The target is a UspA domain-containing protein from Conifers II.

Target sequence: MMEGVKGRRVLVAVDVSEQSMHALKWAVDNLQLSSADTLILCHAKRLPAAYEGLGGPGFLLTPEVSLSLEKYVDRIAEDVMNKAREICSGSQVKVEEEIVKGDARESLCEAVQKFEADFLVIGSHGYGTIKRSFLGSVSDYCAHHAKCPVLIVKKPHHH

Starting binder sequence: MSLEIIEEKEEGEGFKPKNPGLEAIILVARSDEDVRKLLSILEKLKNEDYNVQVILYDKDGNKVRSYSLKVRKR

In silico complex, binder last:
Amino acid sequence: MMEGVKGRRVLVAVDVSEQSMHALKWAVDNLQLSSADTLILCHAKRLPAAYEGLGGPGFLLTPEVSLSLEKYVDRIAEDVMNKAREICSGSQVKVEEEIVKGDARESLCEAVQKFEADFLVIGSHGYGTIKRSFLGSVSDYCAHHAKCPVLIVKKPHHH
Amino acid sequence: MSLEIIEEKEEGEGFKPKNPGLEAIILVARSDEDVRKLLSILEKLKNEDYNVQVILYDKDGNKVRSYSLKVRKR
């Protein structure tokens, strides 16, 4: 009877930031991922700010502007996945790509359960966060709320 | 490979690596089994000294304990 080797399902949060791509490369280089494992590349596609703040005074979102923002967000997601896929290309690990919508904090914690991740890998900061804090808001939120172990990888200072 | 814990310090708030050129890894776990899984990953790291923070949370999301470790590969 062959031993049932159940691979690990590792969810890696990715965005345009160097920190997220560094965390992904770290995972590929250090977790000894095999063909029995699954690496889940997860990008939270943030809806345009106008959708999240719709109804505020003095702002009007036309269908043309809305469509343009959606296409922009989609192109960013595609670029993120292209870069992430390239980082994974030398590994034998199975790769799944998942795009979730909404606030990255809540979306990534929900993704952990939805995609049955055994643990989450995330960079210390994401795109657009202020670098003075040790953790960005997304990584801090996931550390407190994710229902699996969390590895937060911080890129060394640029020396 | 073996890991050597060089420094252990109880942390109250915020992790700040002592050697900023070293990669920092924060391990967040909610059970002893989670801790064992994460530590086995550290034992297999191939390359560099790491600043590691281990944070244990209970089921309600309260921080129970944290450690700041410096791990050396030699």
């Amino acid at each position: 009877m062959m031993e049932g080797v159940k691979g690990r399902r590792v969810l890696v949060a990715v965005d345009v930031s160097e920190q997220s791509m560094h965390a992904l490369k770290w995972a590929v280089d250090n977790l000894q991922l095999s063909s029995a494992d699954t690496l889940i590349l997860c990008h939270a596609k943030r809806l345009p700010a106008a959708y999240e703040g719709l109804g505020g005074p003095g702002f009007l979102l036309t269908p043309e502007v809305s469509l343009s923002l959606e296409k922009y967000v989609d192109r960013i997601a595609e670029d993120v996945m292209n870069k992430a896929r390239e980082i994974c290309s030398g590994s034998q690990v199975k790769v799944e790509e998942e795009i979730v919508k909404g606030d990255a904090r809540e979306s990534l914690c929900e993704a952990v359960q939805k995609f049955e991740a055994d643990f989450l890998v995330i960079g210390s900061h994401g795109y657009g966060t202020i670098k003075r804090s040790f953790l960005g808001s997304v990584s801090d939120y996931c550390a407190h709320h994710a229902k699996c172990p969390v590895l937060i990888v911080k890129k060394p200072h640029h020396h | 490979m073996s890991l050597e814990i060089i420094e252990e310090k109880e942390e109250g708030e915020g992790f700040k690596p002592k050697n900023p050129g070293l990669e920092a890894i924060i391990l967040v776990a909610r059970s002893d089994e989670d801790v064992r899984k994460l530590l086995s990953i550290l034992e297999k790291l191939k390359n560099e000294d790491y600043n590691v923070q281990v944070i244990l949370y209970d089921k309600d999301g309260n921080k129970v304990r944290s450690y700041s470790l410096k791990v050396r590969k030699r």

All structures and binding outcomes here are predictions from modeled target–binder complexes, not measurements.

What does I25R+I41L do? In the starting binder, the first parent sequence, strand residue Ile25 rests on target Trp26, and helix residue Ile41 meets target Leu31 and Phe119.

Result: This design is expected to be a weaker binder, and it cannot be placed reliably on the target. Arginine may bring charge into a nonpolar contact, though either substitution could be responsible.

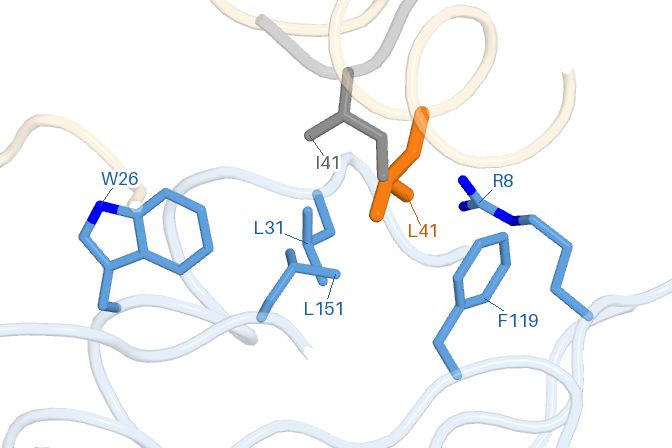
I41L is shown near target Leu31 and Phe119, with the old side chain gray, the new one orange and target residues blue. These views use one predicted model apiece and draw its polar contacts as dashes; the text goes by what most predictions agree on, which may be fewer bonds.

How does F15E+E23A fare? Both sit in binder loops: Phe15 touches target Phe134, while Glu23 hydrogen-bonds to target Trp26 and lies against His22, Val153 and Pro156.

Result: A weaker binder is expected, with no trustworthy picture of its contacts. Losing an aromatic ring or a hydrogen-bonding group could each carry a cost.

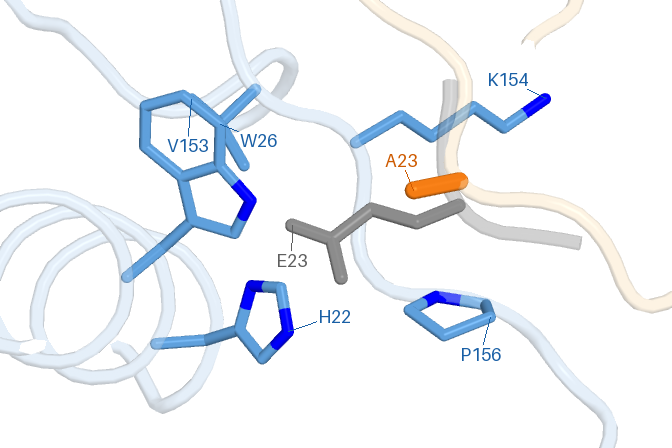
E23A is shown with target His22, Trp26 and Pro156.

What happens with R30I? The binder's Arg30 reaches from a loop to hydrogen-bond with the target backbone at Ala143, His144 and Ala146.

Result: The design is expected to bind more weakly, and its placement is uncertain. Isoleucine's side chain cannot donate hydrogen bonds, which probably explains the loss.

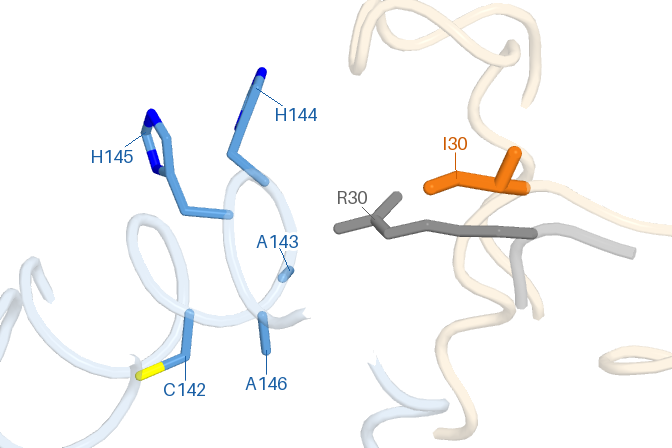
R30I appears beside target Ala143, His144 and Ala146.

What does E23A do alone? It trims the binder loop side chain that bonds to target Trp26 and touches His22, Val153 and Pro156.

Result: This substitution is enough to make the expected binding weaker. No dependable complex emerges, but alanine presumably lacks the reach and polar tip this site favors.

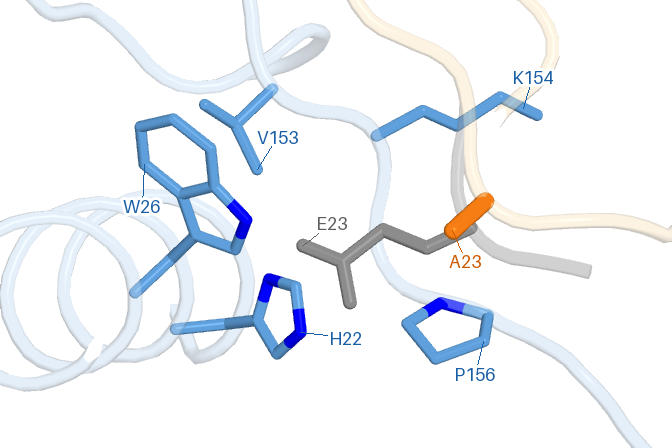
E23A is drawn among target His22, Trp26 and Val153.

How does L22K+L27R compare with the parent sequence? Binder loop residue Leu22 only grazes target Pro156, while binder strand residue Leu27 sits against target Leu151.

Result: It is expected to be a weaker binder, with its new contacts unresolved. Putting a charge into a leucine–leucine contact is a plausible cause, although L22K may contribute.

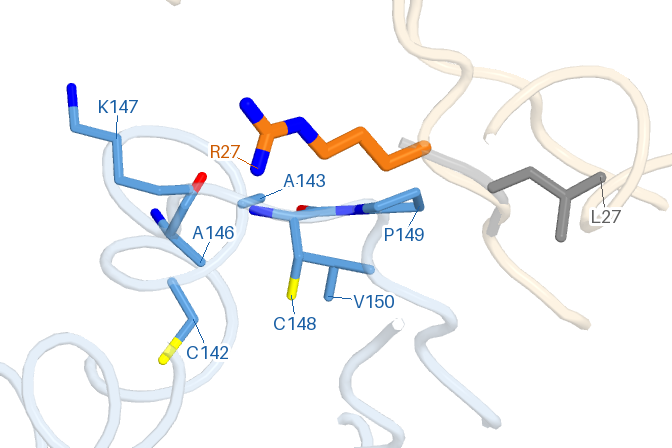
L27R, overlaid on the parent's pose, is shown near target Cys148, Pro149 and Val150.

What follows from A24P+I41V? The binder's Ala24 touches target Lys154 and pairs with it backbone to backbone, and the binder's Ile41 contacts target Leu31 and Phe119.

Result: The prediction is a weaker binder with no clear bound position. Proline lacks a backbone amide hydrogen and may disturb strand pairing, while the shorter valine may loosen the helix's contact.

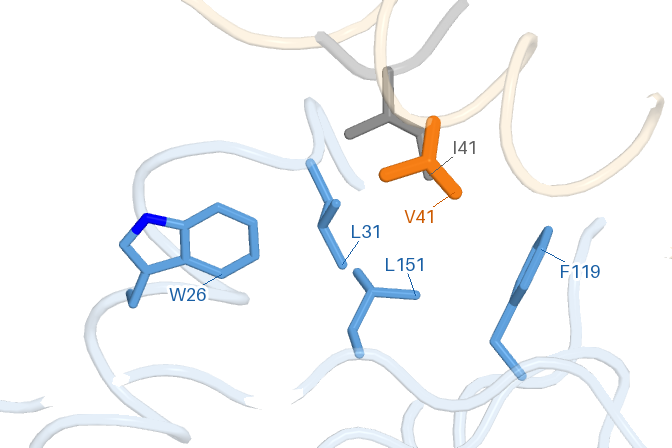
I41V is shown with target Leu31, Phe119 and Leu151.

What about L22M+D34G? Binder Leu22 brushes target Pro156, and Asp34, in the binder's helix, leans on target Pro149.

Result: Binding is expected to be weaker, and the modeled arrangement is unreliable. Glycine removes the side chain facing target Pro149 and might destabilize the helix, but its effect is not isolated.

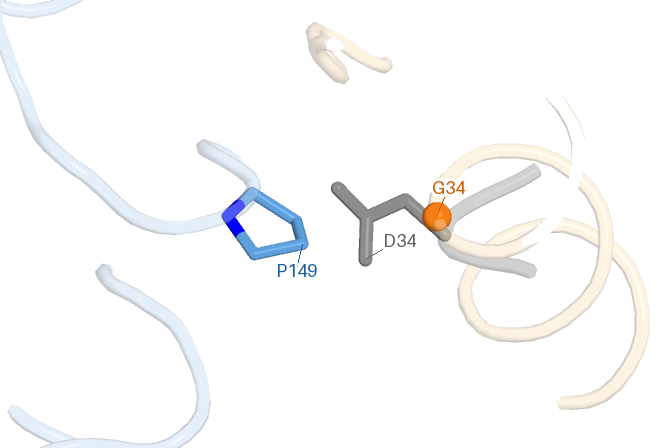
D34G is drawn next to target Pro149.

How does E23D+Y50F turn out? Binder Glu23 hydrogen-bonds to target Trp26, while Tyr50, on a binder strand, makes only marginal contact with target Trp26 and Asn30.

Result: This pair is expected to give a weaker binder, whose contacts cannot be read with confidence. Aspartate keeps the charge but may be too short to reach its partner; the loss of tyrosine's hydroxyl could also matter.

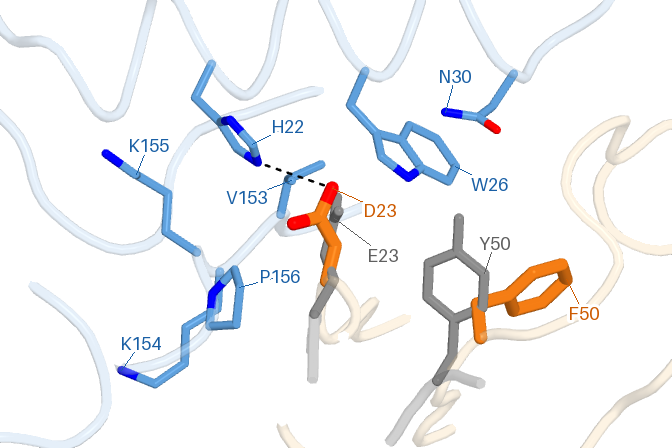
E23D+Y50F is shown with target His22, Trp26 and Asn30.

What is the effect of F15E+A24E? Binder Phe15 lies on target Phe134, and binder Ala24 pairs with the backbone of target Lys154.

Result: The design is expected to bind about as well as the parent sequence, which is retained. Without a reliable complex, contacts cannot explain this. Either the binder's Phe15 ring is dispensable, or its new Glu24 compensates, perhaps by attracting target Lys154.

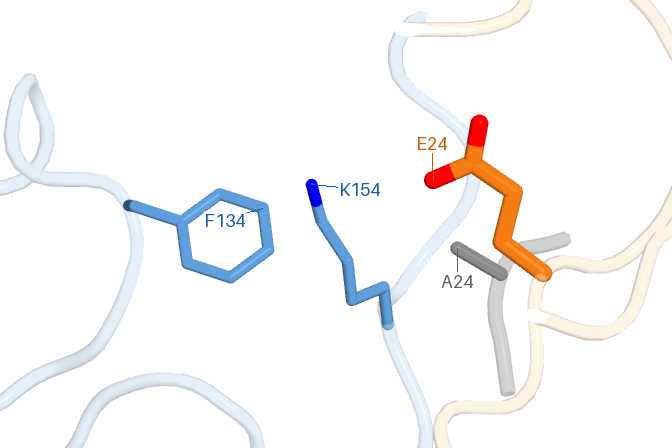
A24E appears with target Phe134 and Lys154.

What does I25S change? Ile25, on the binder strand that pairs with the target, presses against target Trp26.

Result: A weaker binder is expected, and its position on the target is unsettled. Together with the design containing I25R, this suggests that the tryptophan ring prefers a nonpolar neighbor at binder position 25.

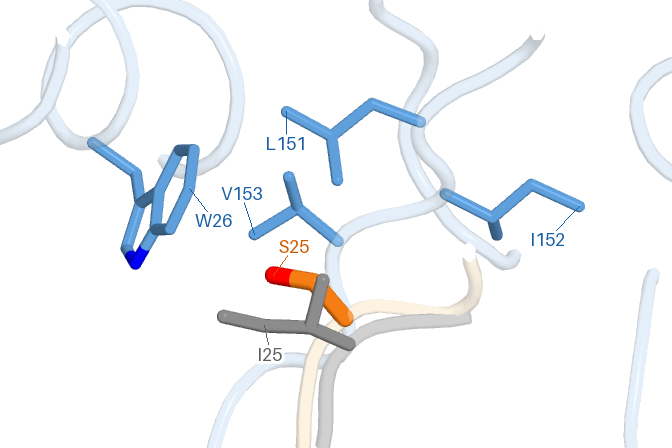
I25S is shown beside target Trp26, Leu151 and Val153.

How does F15Y+D34E perform? Binder Phe15 contacts target Phe134 from a loop, and binder Asp34 contacts target Pro149 from the helix.

Result: Expected binding is essentially unchanged, so the parent sequence stays. The new contacts are uncertain, but keeping an aromatic ring and an acidic group may preserve enough of the original chemistry.

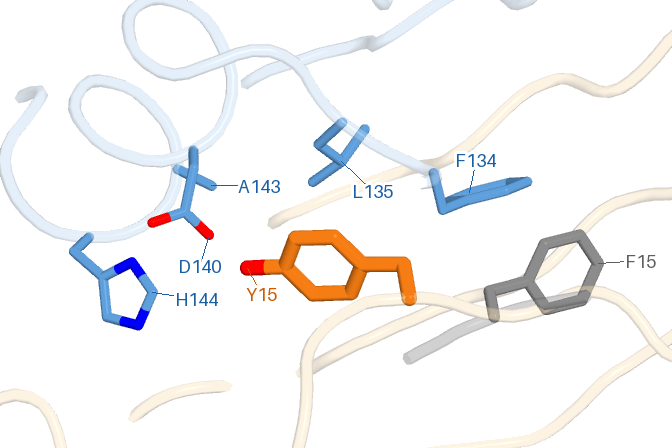
F15Y, superimposed on the parent's pose, is drawn near target Phe134 and Leu135.

What comes of E23A+D34S? The binder's Glu23 bonds to target Trp26, and its Asp34 rests against target Pro149.

Result: The design is expected to be a weaker binder and has no well-defined placement. E23A alone already lowers predicted binding, so little can be concluded about serine.

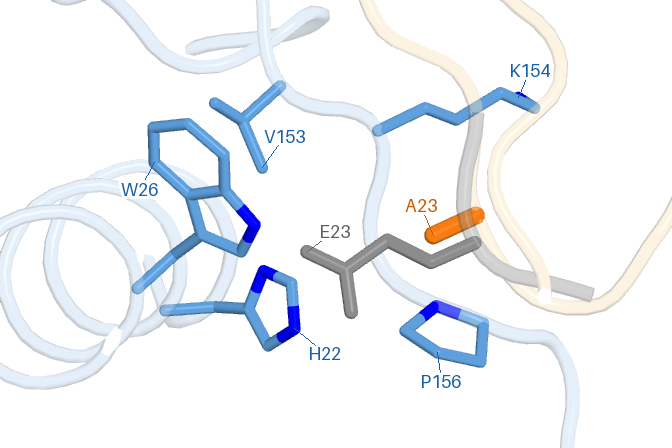
E23A is shown near target Trp26, Lys154 and Pro156.

What does E23Q+L38M do? Binder Glu23 hydrogen-bonds to target Trp26 and touches His22, Val153 and Pro156, while Leu38, in the binder's helix, sits on target Pro149 and Leu151.

Result: This design is expected to be a far stronger binder and becomes the parent sequence. Binder Gln23 hydrogen-bonds to target His22 and the Lys154 backbone, and lies against Trp26 and Pro156. Binder Met38 keeps leucine's partners and also reaches target Phe119.

Elsewhere, binder Ile25 gains target Val153, and binder Leu42 gains target Trp26 and Leu151. Binder Ala24, Val28 and Lys44 lose their packing against target Lys154, Val150 and Gln32, respectively. Glutamine has glutamate's length but can donate a hydrogen bond to a backbone carbonyl, and flexible methionine may fill the nonpolar patch more fully. Either or both could account for the gain.

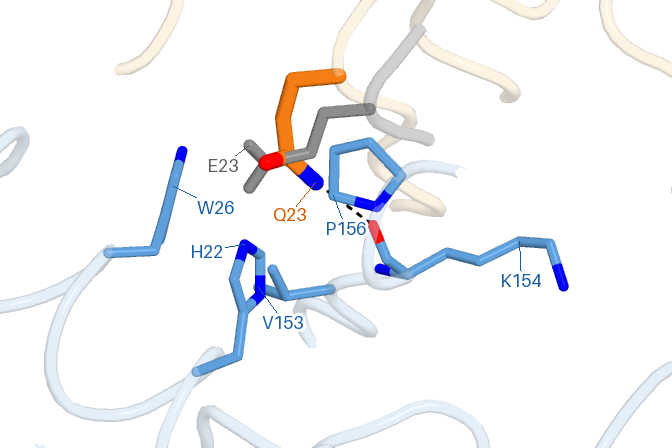
E23Q is drawn with target His22, Trp26 and Lys154.

How does A24S+Y50L fare? Binder Ala24 pairs with the backbone of target Lys154. In the current parent sequence, binder Tyr50 lies against target Trp26 and hydrogen-bonds to both it and Asn30.

Result: A stronger binder is expected, and both substitutions are carried forward. Binder Ser24 keeps the backbone pairing, while Leu50 gives up tyrosine's hydrogen bonds and only skims target Trp26. These contacts do not explain the gain, and neither substitution can be credited alone.

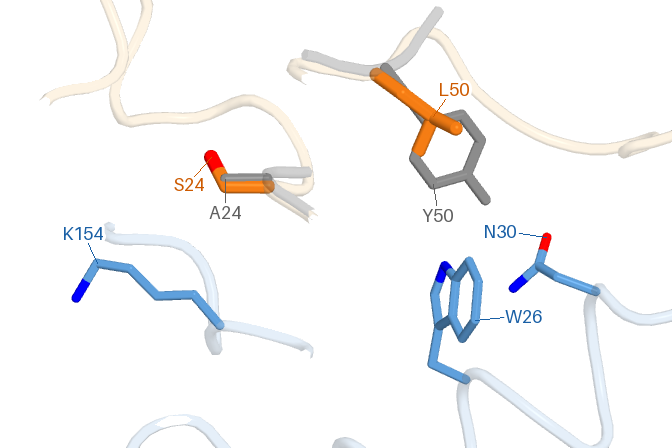
A24S+Y50L is shown with target Trp26, Asn30 and Lys154.

What happens with L45G? Leu45, in the binder's helix, is in contact with target Trp26 and Asn30.

Result: The design is expected to be a stronger binder, so L45G joins the parent sequence. Binder Gly45 makes only faint contact with target Asp29, Asn30 and Gln32. Removing bulk may let the binder settle against this polar edge, though the contacts alone do not establish a reason.

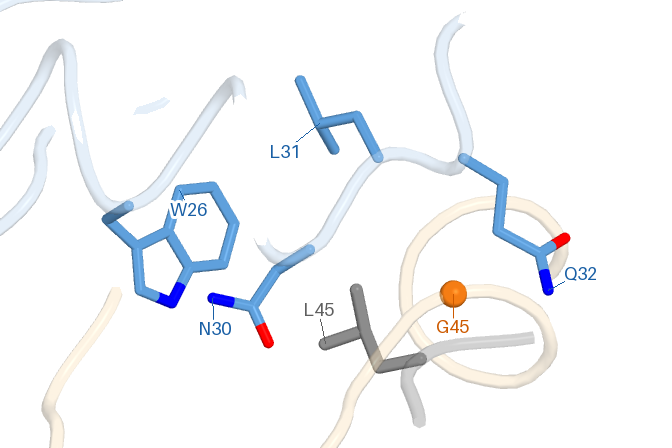
L45G appears beside target Trp26, Asn30 and Gln32.

What is the effect of S24A+I41L? Binder Ser24 shares a backbone hydrogen bond with target Lys154, and binder Ile41 now rests on target Phe119.

Result: Expected binding is weaker, and the parent sequence is kept. Binder Ala24 retains the bond and adds packing against target Lys154, while binder Leu41 touches target Arg8 as well as Phe119. The added contacts do not account for the decline. Every design that replaces binder Ile41 fares worse, hinting that its shape matters, but each also carries another substitution.

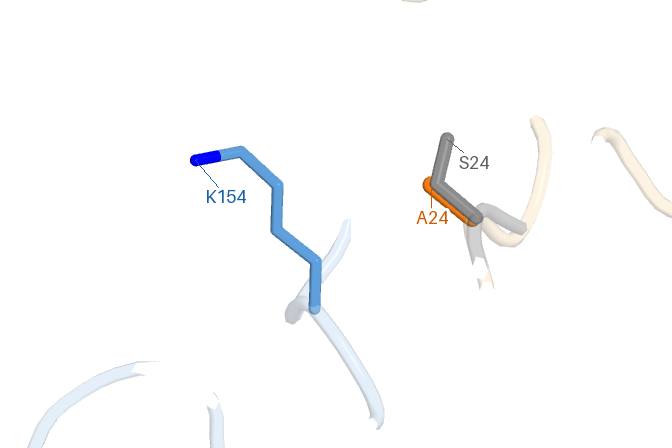
S24A is drawn next to target Lys154.

The best design overall carries E23Q+A24S+L38M+L45G+Y50L. It is expected to be a far stronger binder than the starting sequence, and its interface is modeled with confidence.

Final binder sequence: MSLEIIEEKEEGEGFKPKNPGLQSIILVARSDEDVRKMLSILEKGKNEDLNVQVILYDKDGNKVRSYSLKVRKR

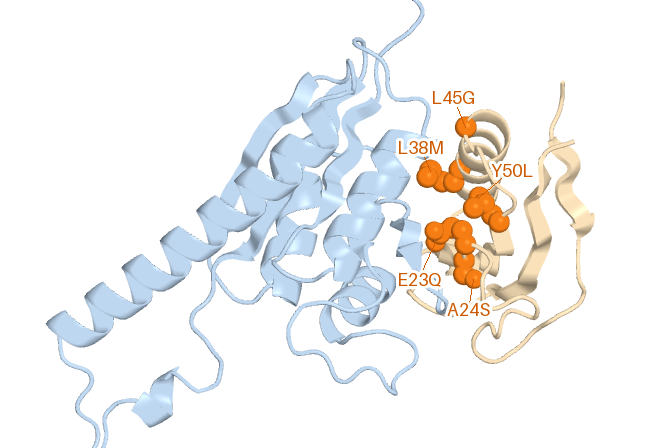
The whole final complex is shown with the target pale blue, the binder pale orange and the side chains that differ from the start as orange spheres.

The predictions favor a binder that pairs a strand with the target, using the backbone at binder positions 24, 26 and 28 to meet target Lys154, Ile152 and Val150. Nonpolar side chains surround this pairing. On the strand, binder Ile25 covers target Trp26 and Val153, binder Ile26 meets target Phe134 and Ile152, and binder Leu27 meets target Leu151. From the helix, binder Met38, Ile41 and Leu42 together cover target Trp26, Phe119, Pro149 and Leu151.

At the ends of the strand, the predictions favor long hydrogen-bond donors: binder Gln23 for target His22 and the Lys154 backbone, and binder Arg30 for the target backbone at His144 and Ala146. Binder Tyr57 also bonds to target His144. Glycine is preferred to leucine at binder position 45, Ser24 and Leu50 are favored as a pair, and position 15 appears more tolerant of change.

The clearest things to avoid in the binder are alanine at 23, serine at 25 and isoleucine at 30, each of which weakens predicted binding alone. Paired substitutions argue less firmly against aspartate at 23, proline at 24, arginine at 25 or 27, glycine at 34 and replacing Ile41.